# Mutations in a nanobody modeled against a HicB-like antitoxin

The surface covered by the nanobody spanned strands and a neighboring helix of its target, a HicB-like antitoxin domain-containing protein, with acidic residues along one edge. All structures and outcomes were computed rather than measured, so every statement about binding is a prediction.

Target: MPHYLIEIFWSDEDDGYIATVPDLPGCSAWGKTQTEAAREIEPAMTAWIDACRKSGDPIPNPSTQARQAA

Starting nanobody: QVQLQESGGGLVQAGGSLRLTCALSERTSSIQILGWFRQPPGKEREFVASLILRGGVPHYTDSVKGRFTISRDNAENTLYLQMNSLKTEDTAVYYCAATKFFTLNKEPYVKYWGQGTQVTVSS

The two are predicted to dock like this:
């Protein structure tokens, strides 16, 4: 598994935390807590990459970096 | 807003077959997975099957593997569940489900629900 950036944020619309992977478009997971969202994004990334391979698409390389702390 | 409408439920004898249909009200690129849940009498709603739309990748709960087949028709914006070799324990209200998330194995991950269709399997 390449080392992708994972972002976790609260969503009022979904009433929970969303984990997203910017370099894997459409790869996201939901959790009631930040910890749950972080746990759920791991199998979501695996499933996304598997679906990508089955579609014959190239798997994106990690290219998004976190902002540096001030 | 996506609306889901199930049809095809009914009464069937054990060993029989039934095909459930779920019509989606609109196409949307935000939906990543479609699926089916069921609620047996007196039990909580449980995962049955899902279809990751990219690549058409199906997943099934263990109790239905080899008997149920999930599929879709892109042209008609329709999801199907073919249920073969039905057992009395398959009796439940079946719900069509959709999510924008890349996980659809538990209720909290479902973004949109249908109203449900009753399936009754008699011995």
């Amino acid at each position: 598994m390449p080392h992708y950036l994972i972002e976790i944020f609260w969503s009022d619309e979904d009433d929970g935390y969303i984990a997203t992977v910017p370099d894997l478009p459409g790869c996201s997971a939901w959790g009631k807590t930040q910890t749950e969202a972080a746990r759920e994004i791991e199998p979501a990334m695996t499933a996304w990459i598997d679906a990508c391979r089955k579609s014959g698409d190239p798997i994106p390389n990690p290219s998004t970096q976190a902002r540096q702390a001030a | 807003q996506v609306q889901l409408q199930e049809s095809g439920g009914g009464l069937v004898q054990a060993g029989g077959s039934l095909r459930l249909t779920c019509a989606l009200s609109e196409r949307t690129s935000s939906i990543q997975i479609l699926g089916w849940f069921r609620q047996p009498p007196g039990k909580e709603r449980e995962f049955v099957a899902s279809l990751i739309l990219r690549g058409g990748v199906p997943h099934y709960t263990d109790s239905v593997k080899g008997r149920f087949t999930i599929s879709r028709d892109n042209a008609e914006n329709t999801l199907y569940l073919q249920m073969n070799s039905l057992k009395t324990e398959d009796t439940a209200v079946y719900y069509c489900a959709a999510t924008k998330f890349f996980t659809l194995n538990k209720e909290p991950y479902v973004k949109y629900w249908g109203q449900g269709t009753q399936v009754t399997v008699s011995s």

Residues are numbered sequentially along each chain, not by an antibody scheme. Every mutation was in the binder and was made on the running best, initially the starting design.

## Trial 1: phenylalanine 101 to asparagine, phenylalanine 102 to asparagine, proline 108 to isoleucine

The variant scored far below the running best and had no reliable pose. In CDR3, Phe101 had rested on target Asp14, Ile18 and Ser28 to Trp30, Phe102 on target Ala44, Ala47 and Trp48, and Pro108 on target Trp30. Small, polar asparagines probably could not cover these largely nonpolar patches.

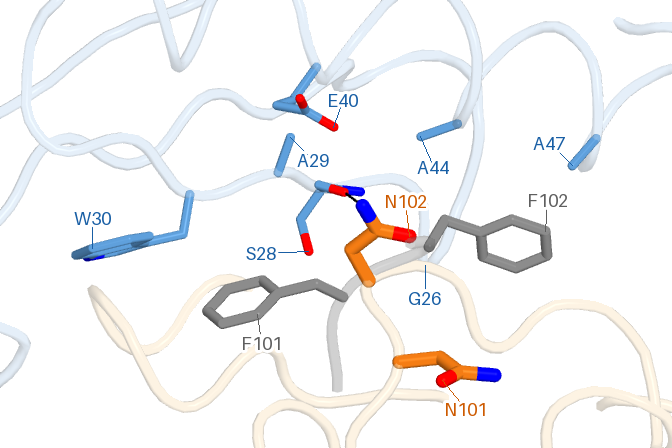
Phenylalanines 101 and 102 to asparagine near target Trp30 and Ala44, with old side chains gray, new ones orange and target residues blue. These views use one predicted model apiece and draw its polar contacts as dashes; the text goes by what most predictions agree on, which may be fewer bonds.

## Trial 2: phenylalanine 101 to leucine

This mutation brought a large predicted loss, and the complex could not be modeled confidently. Leucine is also hydrophobic, so the pocket by target Ile18 and Trp30 seemed to need the ring's size or flatness.

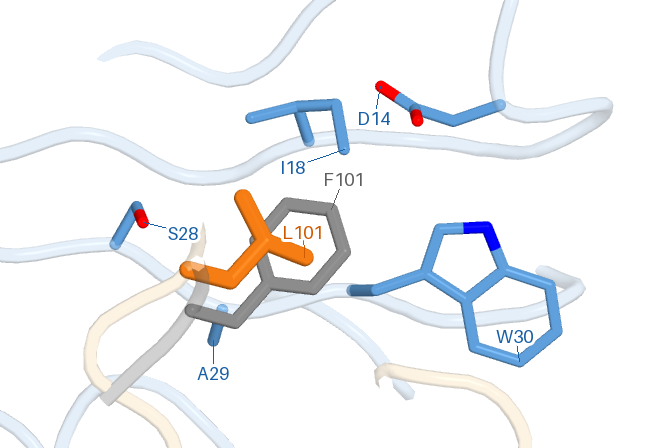
Phenylalanine 101 to leucine near target Ile18 and Trp30.

## Trial 3: lysine 100 to threonine, phenylalanine 101 to alanine, phenylalanine 102 to leucine, tyrosine 109 to arginine

The combination ranked far worse, with no dependable placement. It removed three packed rings and Lys100's salt bridge to target Asp14, so no single cause could be assigned.

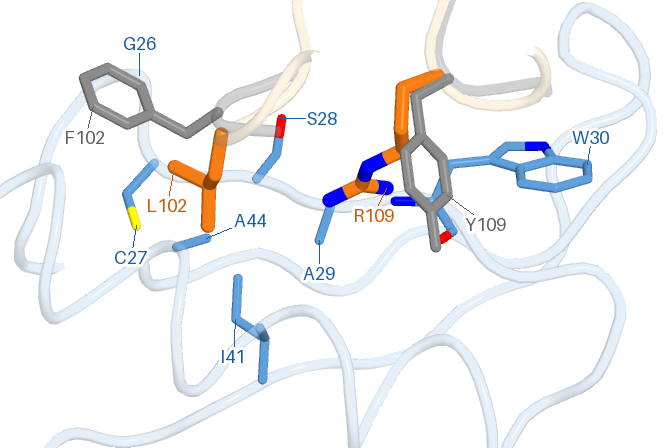
Phenylalanine 102 to leucine and tyrosine 109 to arginine, laid onto the earlier pose, near target Trp30 and Ala44.

## Trial 4: arginine 54 to isoleucine, proline 108 to alanine, tyrosine 109 to histidine

Predicted affinity fell. In CDR2, Arg54 had lain against target Trp48, Ala51 and Cys52 and paired with target Asp57, whereas isoleucine reached only Trp48. Ala108 left target Trp30, and His109 lacked tyrosine's hydrogen bond to target Glu40. New contacts elsewhere apparently did not compensate.

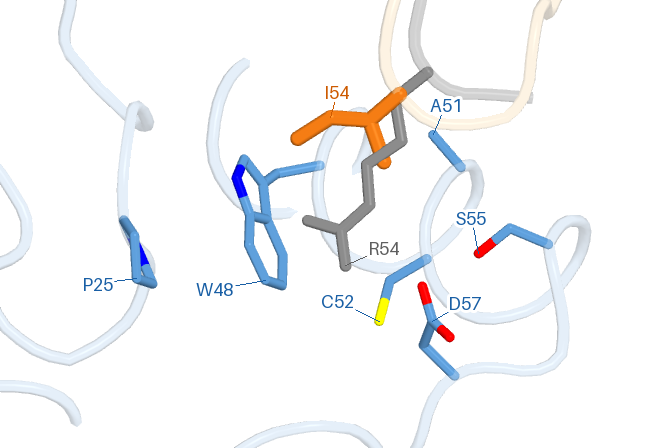
Arginine 54 to isoleucine near target Trp48 and Asp57.

## Trial 5: glycine 55 to serine, phenylalanine 101 to tryptophan, phenylalanine 102 to asparagine

These mutations greatly underperformed in silico and left the pose uncertain. Binder Gly55 had only grazed the target, making the loss of both phenylalanines the likelier cause.

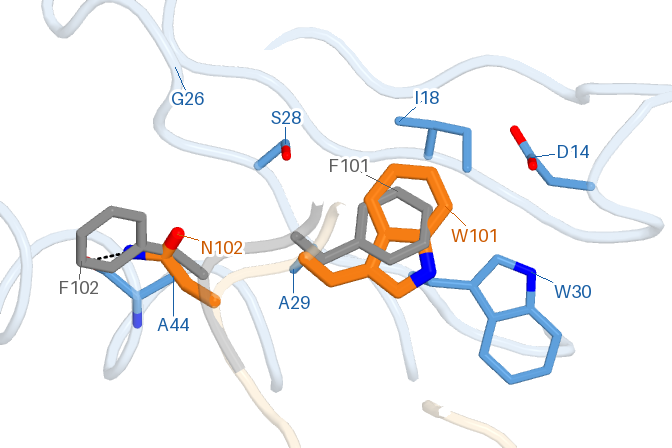
Phenylalanine 101 to tryptophan and phenylalanine 102 to asparagine near target Ile18, Trp30 and Ala44.

## Trial 6: isoleucine 52 to alanine, phenylalanine 102 to glycine, tyrosine 109 to valine

The variant ranked worse. Gly102 kept the backbone hydrogen bond to target Ser28 but had no side chain to meet the helix, a plausible cost. Binder Ala52 lost a marginal contact, and Val109 retained target Trp30 but not Glu40.

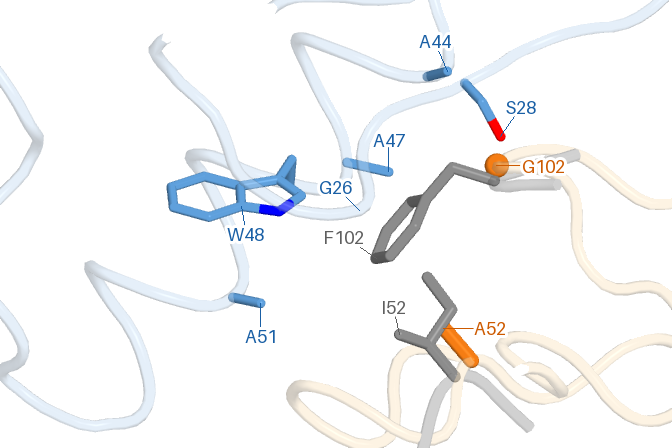
Phenylalanine 102 to glycine and isoleucine 52 to alanine near target Ala47 and Trp48.

## Trial 7: isoleucine 52 to leucine, arginine 54 to lysine, phenylalanine 102 to leucine, proline 108 to valine

The design scored level with the running best and was not kept. Binder Lys54 reproduced arginine's contacts, Leu102 met target Cys27, Ala44 and Trp48, Leu52 settled on target Ala47, and Val108 stayed on target Trp30. Preserving charge and hydrophobicity seemed sufficient here.

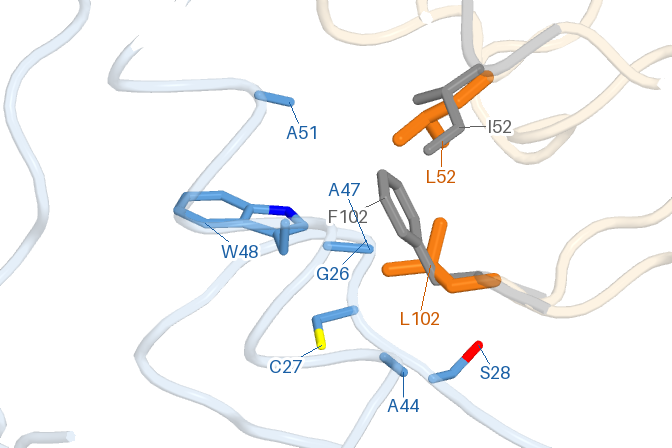
Phenylalanine 102 and isoleucine 52 to leucine near target Cys27, Ala47 and Trp48.

## Trial 8: arginine 54 to proline, phenylalanine 101 to isoleucine, proline 108 to aspartate, lysine 111 to arginine

A large predicted loss followed, without a credible pose. Losing the Phe101 ring might have sufficed, as in trial 2, although Asp108 also put a charge where proline had touched target Trp30.

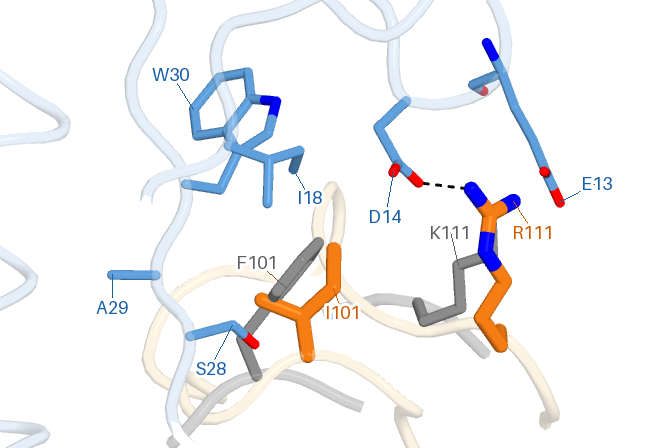
Phenylalanine 101 to isoleucine and lysine 111 to arginine near target Glu13, Asp14 and Trp30.

## Trial 9: isoleucine 52 to valine, glycine 55 to phenylalanine, phenylalanine 102 to glutamate

The variant scored below the running best. Binder Phe55 spread along the target helix, but Arg54 lost its salt bridge and Val52 made no stable contact. Glu102 placed a carboxylate against target Ala44 and Trp48, probably a poor setting for charge.

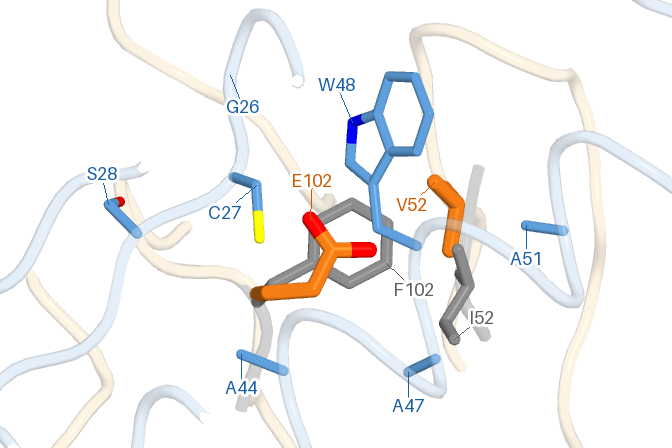
Phenylalanine 102 to glutamate and isoleucine 52 to valine near target Ala44 and Trp48.

## Trial 10: tyrosine 109 to glutamine

Predicted affinity rose sharply, and this became the running best. Tyrosine had packed against target Trp30 and hydrogen-bonded to Glu40, while glutamine only brushed Glu40. However, binder Lys106 gained salt bridges to target Glu36 and Glu40, and binder Thr103 reached target Ala44. Removing the ring may have let CDR3 settle closer to the acidic edge.

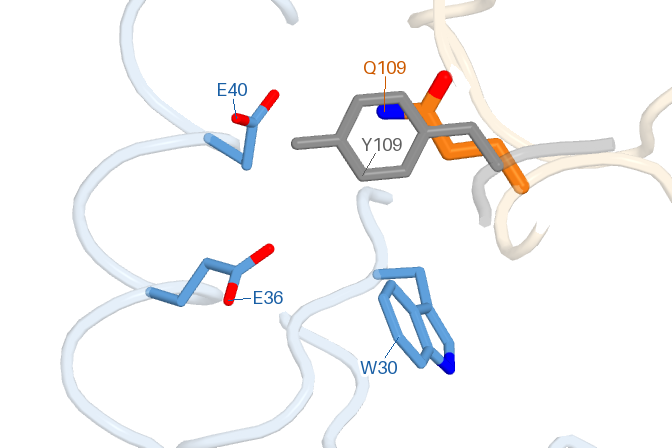
Tyrosine 109 to glutamine near target Trp30, Glu36 and Glu40.

## Trial 11: threonine 28 to aspartate

The ranking was essentially unchanged, and the mutation was set aside. Neither residue at this CDR1 position held the target. Binder Lys111 lost its salt bridge to target Glu13, which therefore appeared dispensable.

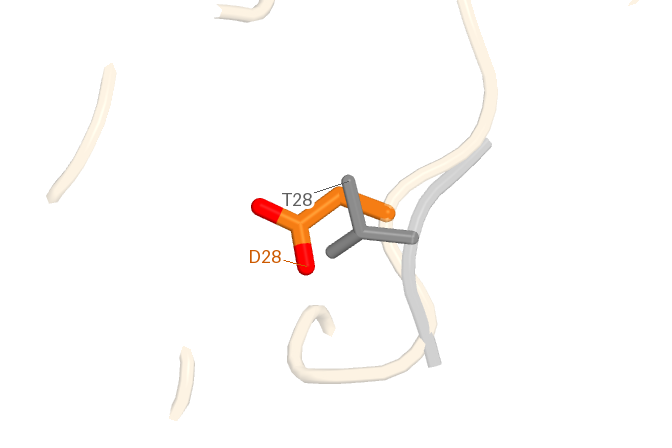
Threonine 28 to aspartate, with no target residue close enough to draw.

## Trial 12: lysine 100 to phenylalanine

The mutant underperformed in silico. The ring gave up the salt bridge to target Asp14 for glancing contacts with target Gly26 and Ser28, and binder Phe101 also lost touch with Asp14. Lysine's charge probably helped secure this end of the loop.

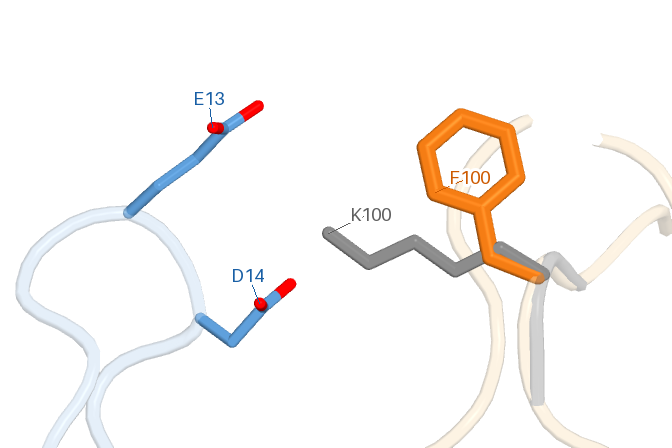
Lysine 100 to phenylalanine near target Glu13 and Asp14.

## Trial 13: threonine 28 to aspartate, arginine 54 to isoleucine, phenylalanine 102 to tryptophan, glutamine 109 to glutamate

Together these gave a predicted gain, and all were carried forward. Trp102 retained phenylalanine's contacts, added target Cys27 and Ala51, and hydrogen-bonded to the target Gly26 backbone. Binder Lys106 gained packing on target Trp30. These additions may have outweighed Ile54's lost salt bridge and Glu109's like charge beside target Glu40. Binder Asp28 stayed clear of the target.

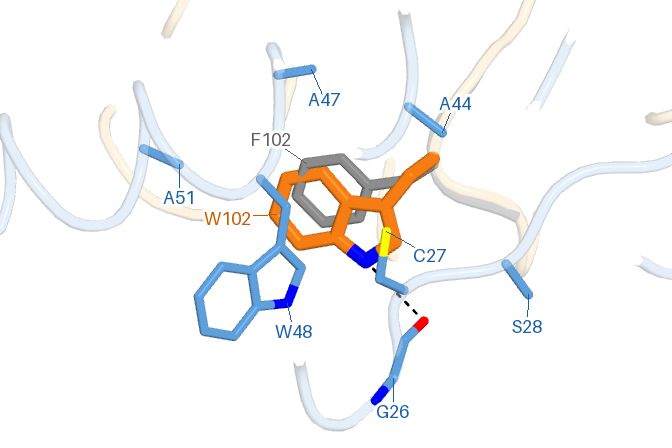
Phenylalanine 102 to tryptophan near target Gly26, Cys27, Trp48 and Ala51.

## Trial 14: isoleucine 52 to valine, asparagine 105 to threonine, glutamate 107 to aspartate

This variant outperformed the running best in silico and replaced it. Binder Val52 skimmed target Ala51 instead of Ala47, while Thr105 and Asp107 in CDR3 made no lasting contact. The contacts did not explain the gain.

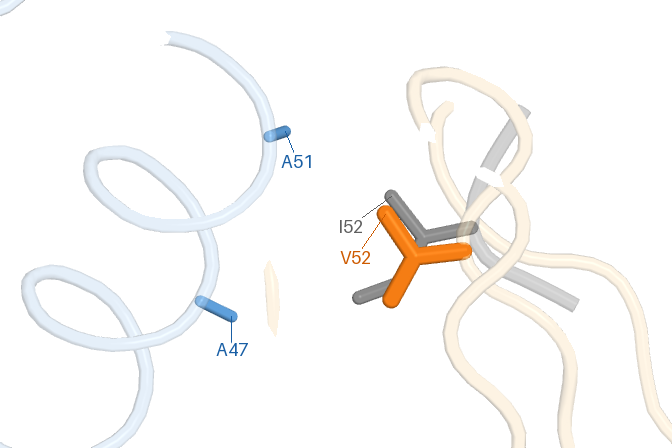
Isoleucine 52 to valine near target Ala47 and Ala51.

## Trial 15: proline 108 to leucine

Predicted affinity fell steeply. Leucine still lay on target Trp30, but binder Lys106 no longer did. Since valine had been tolerated in trial 7, albeit among other mutations, leucine's extra bulk may have disturbed the loop.

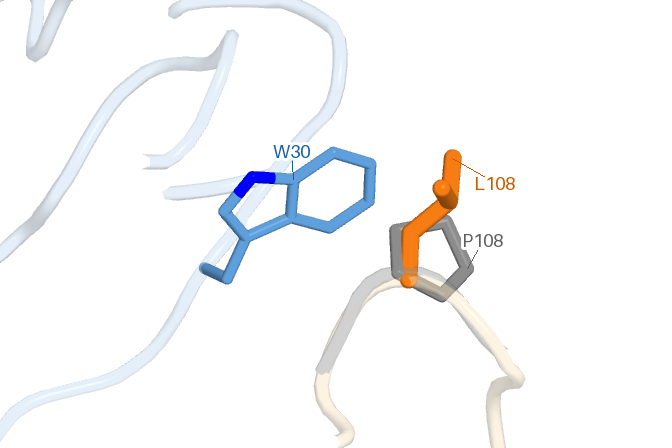
Proline 108 to leucine beside target Trp30.

## Trial 16: isoleucine 54 to tyrosine, lysine 100 to histidine, phenylalanine 101 to tryptophan, proline 108 to methionine

The combination ranked far worse and could not be placed reliably. It altered three CDR3 positions already found sensitive, which between them had contacted target Asp14, Ile18 and Trp30.

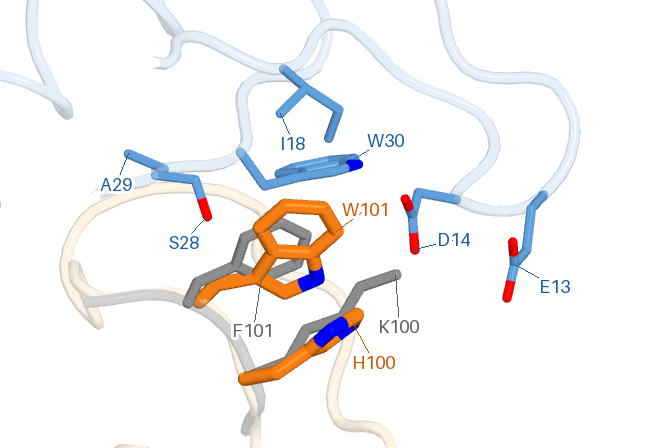
Phenylalanine 101 to tryptophan and lysine 100 to histidine, laid onto the earlier pose, near target Asp14 and Trp30.

## Trial 17: tryptophan 102 to tyrosine, lysine 106 to arginine, glutamate 109 to valine

The result was a large predicted loss with no trustworthy pose. Tyrosine kept an aromatic ring and arginine a positive charge, so shape may have mattered, but none of the mutations was isolated.

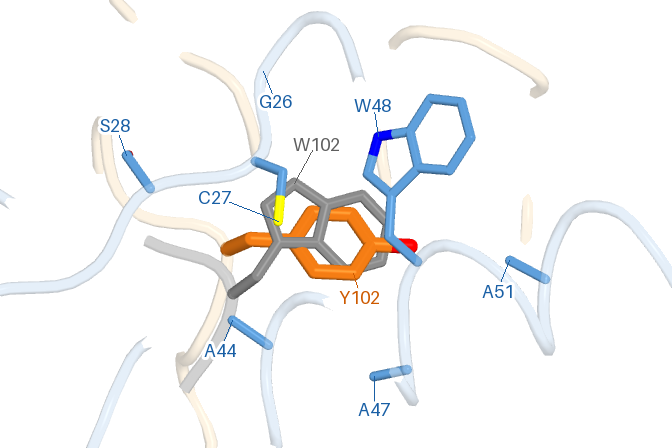
Tryptophan 102 to tyrosine near target Gly26, Ala44 and Trp48.

## Trial 18: tryptophan 102 to methionine

The mutant scored below the running best. Methionine kept the backbone bond to target Ser28 and the packing on Ala44, Ala47 and Trp48, but lost Cys27, Ala51 and the hydrogen bond to Gly26. Binder Gln32 took up a bond to Gly26, apparently without making up the difference.

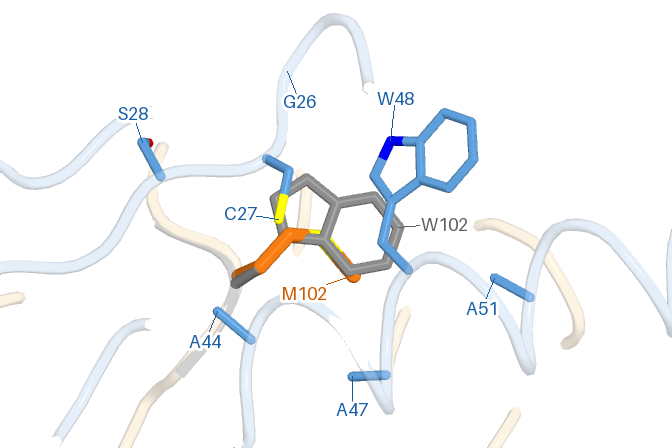
Tryptophan 102 to methionine near target Gly26, Cys27 and Trp48.

## Trial 19: lysine 100 to tyrosine

This mutation ranked far worse, and no convincing pose emerged. Like phenylalanine, tyrosine could not form the salt bridge to target Asp14, though why it fared worse still was unclear.

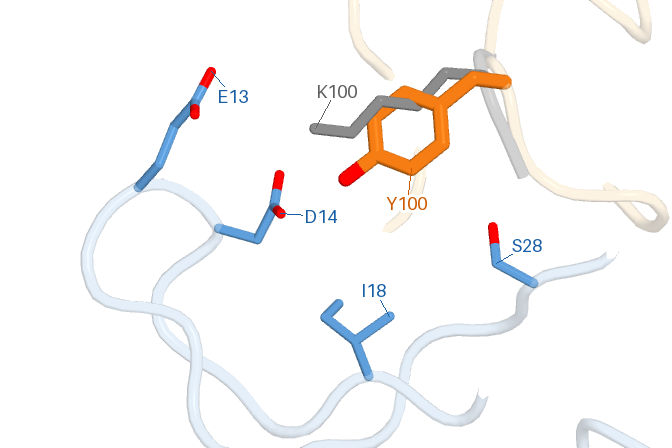
Lysine 100 to tyrosine, laid onto the earlier pose, near target Glu13 and Asp14.

## The final design

The best design overall came from trial 14. It had a confidently modeled interface and ranked far better than the start, carrying Asp28, Val52, Ile54, Trp102, Thr105, Asp107 and Glu109.

Final nanobody: QVQLQESGGGLVQAGGSLRLTCALSERDSSIQILGWFRQPPGKEREFVASLVLIGGVPHYTDSVKGRFTISRDNAENTLYLQMNSLKTEDTAVYYCAATKFWTLTKDPEVKYWGQGTQVTVSS

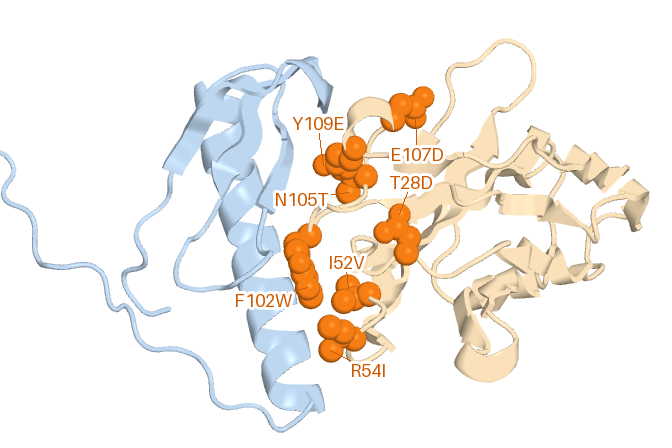
The final complex, with the target pale blue, the binder pale orange and side chains differing from the start as orange spheres.

## What the target wants from a binder

The predictions favored an interface carried by CDR3. Binder position 101 called for phenylalanine against target Ile18 and Trp30, and every variant replacing it lost a reliable pose. Position 102 suited a large hydrophobic side chain between target Cys27 and the helix, with tryptophan also bonding to the Gly26 backbone. Lysines at 100 and 106 matched target Asp14 and the Glu36 and Glu40 pair, respectively. Proline suited position 108, and glutamine outranked tyrosine at 109, where glutamate was carried along without a test of its own. The models argued against aromatic rings at 100, leucine at 108 and, less directly, small or charged residues at 102.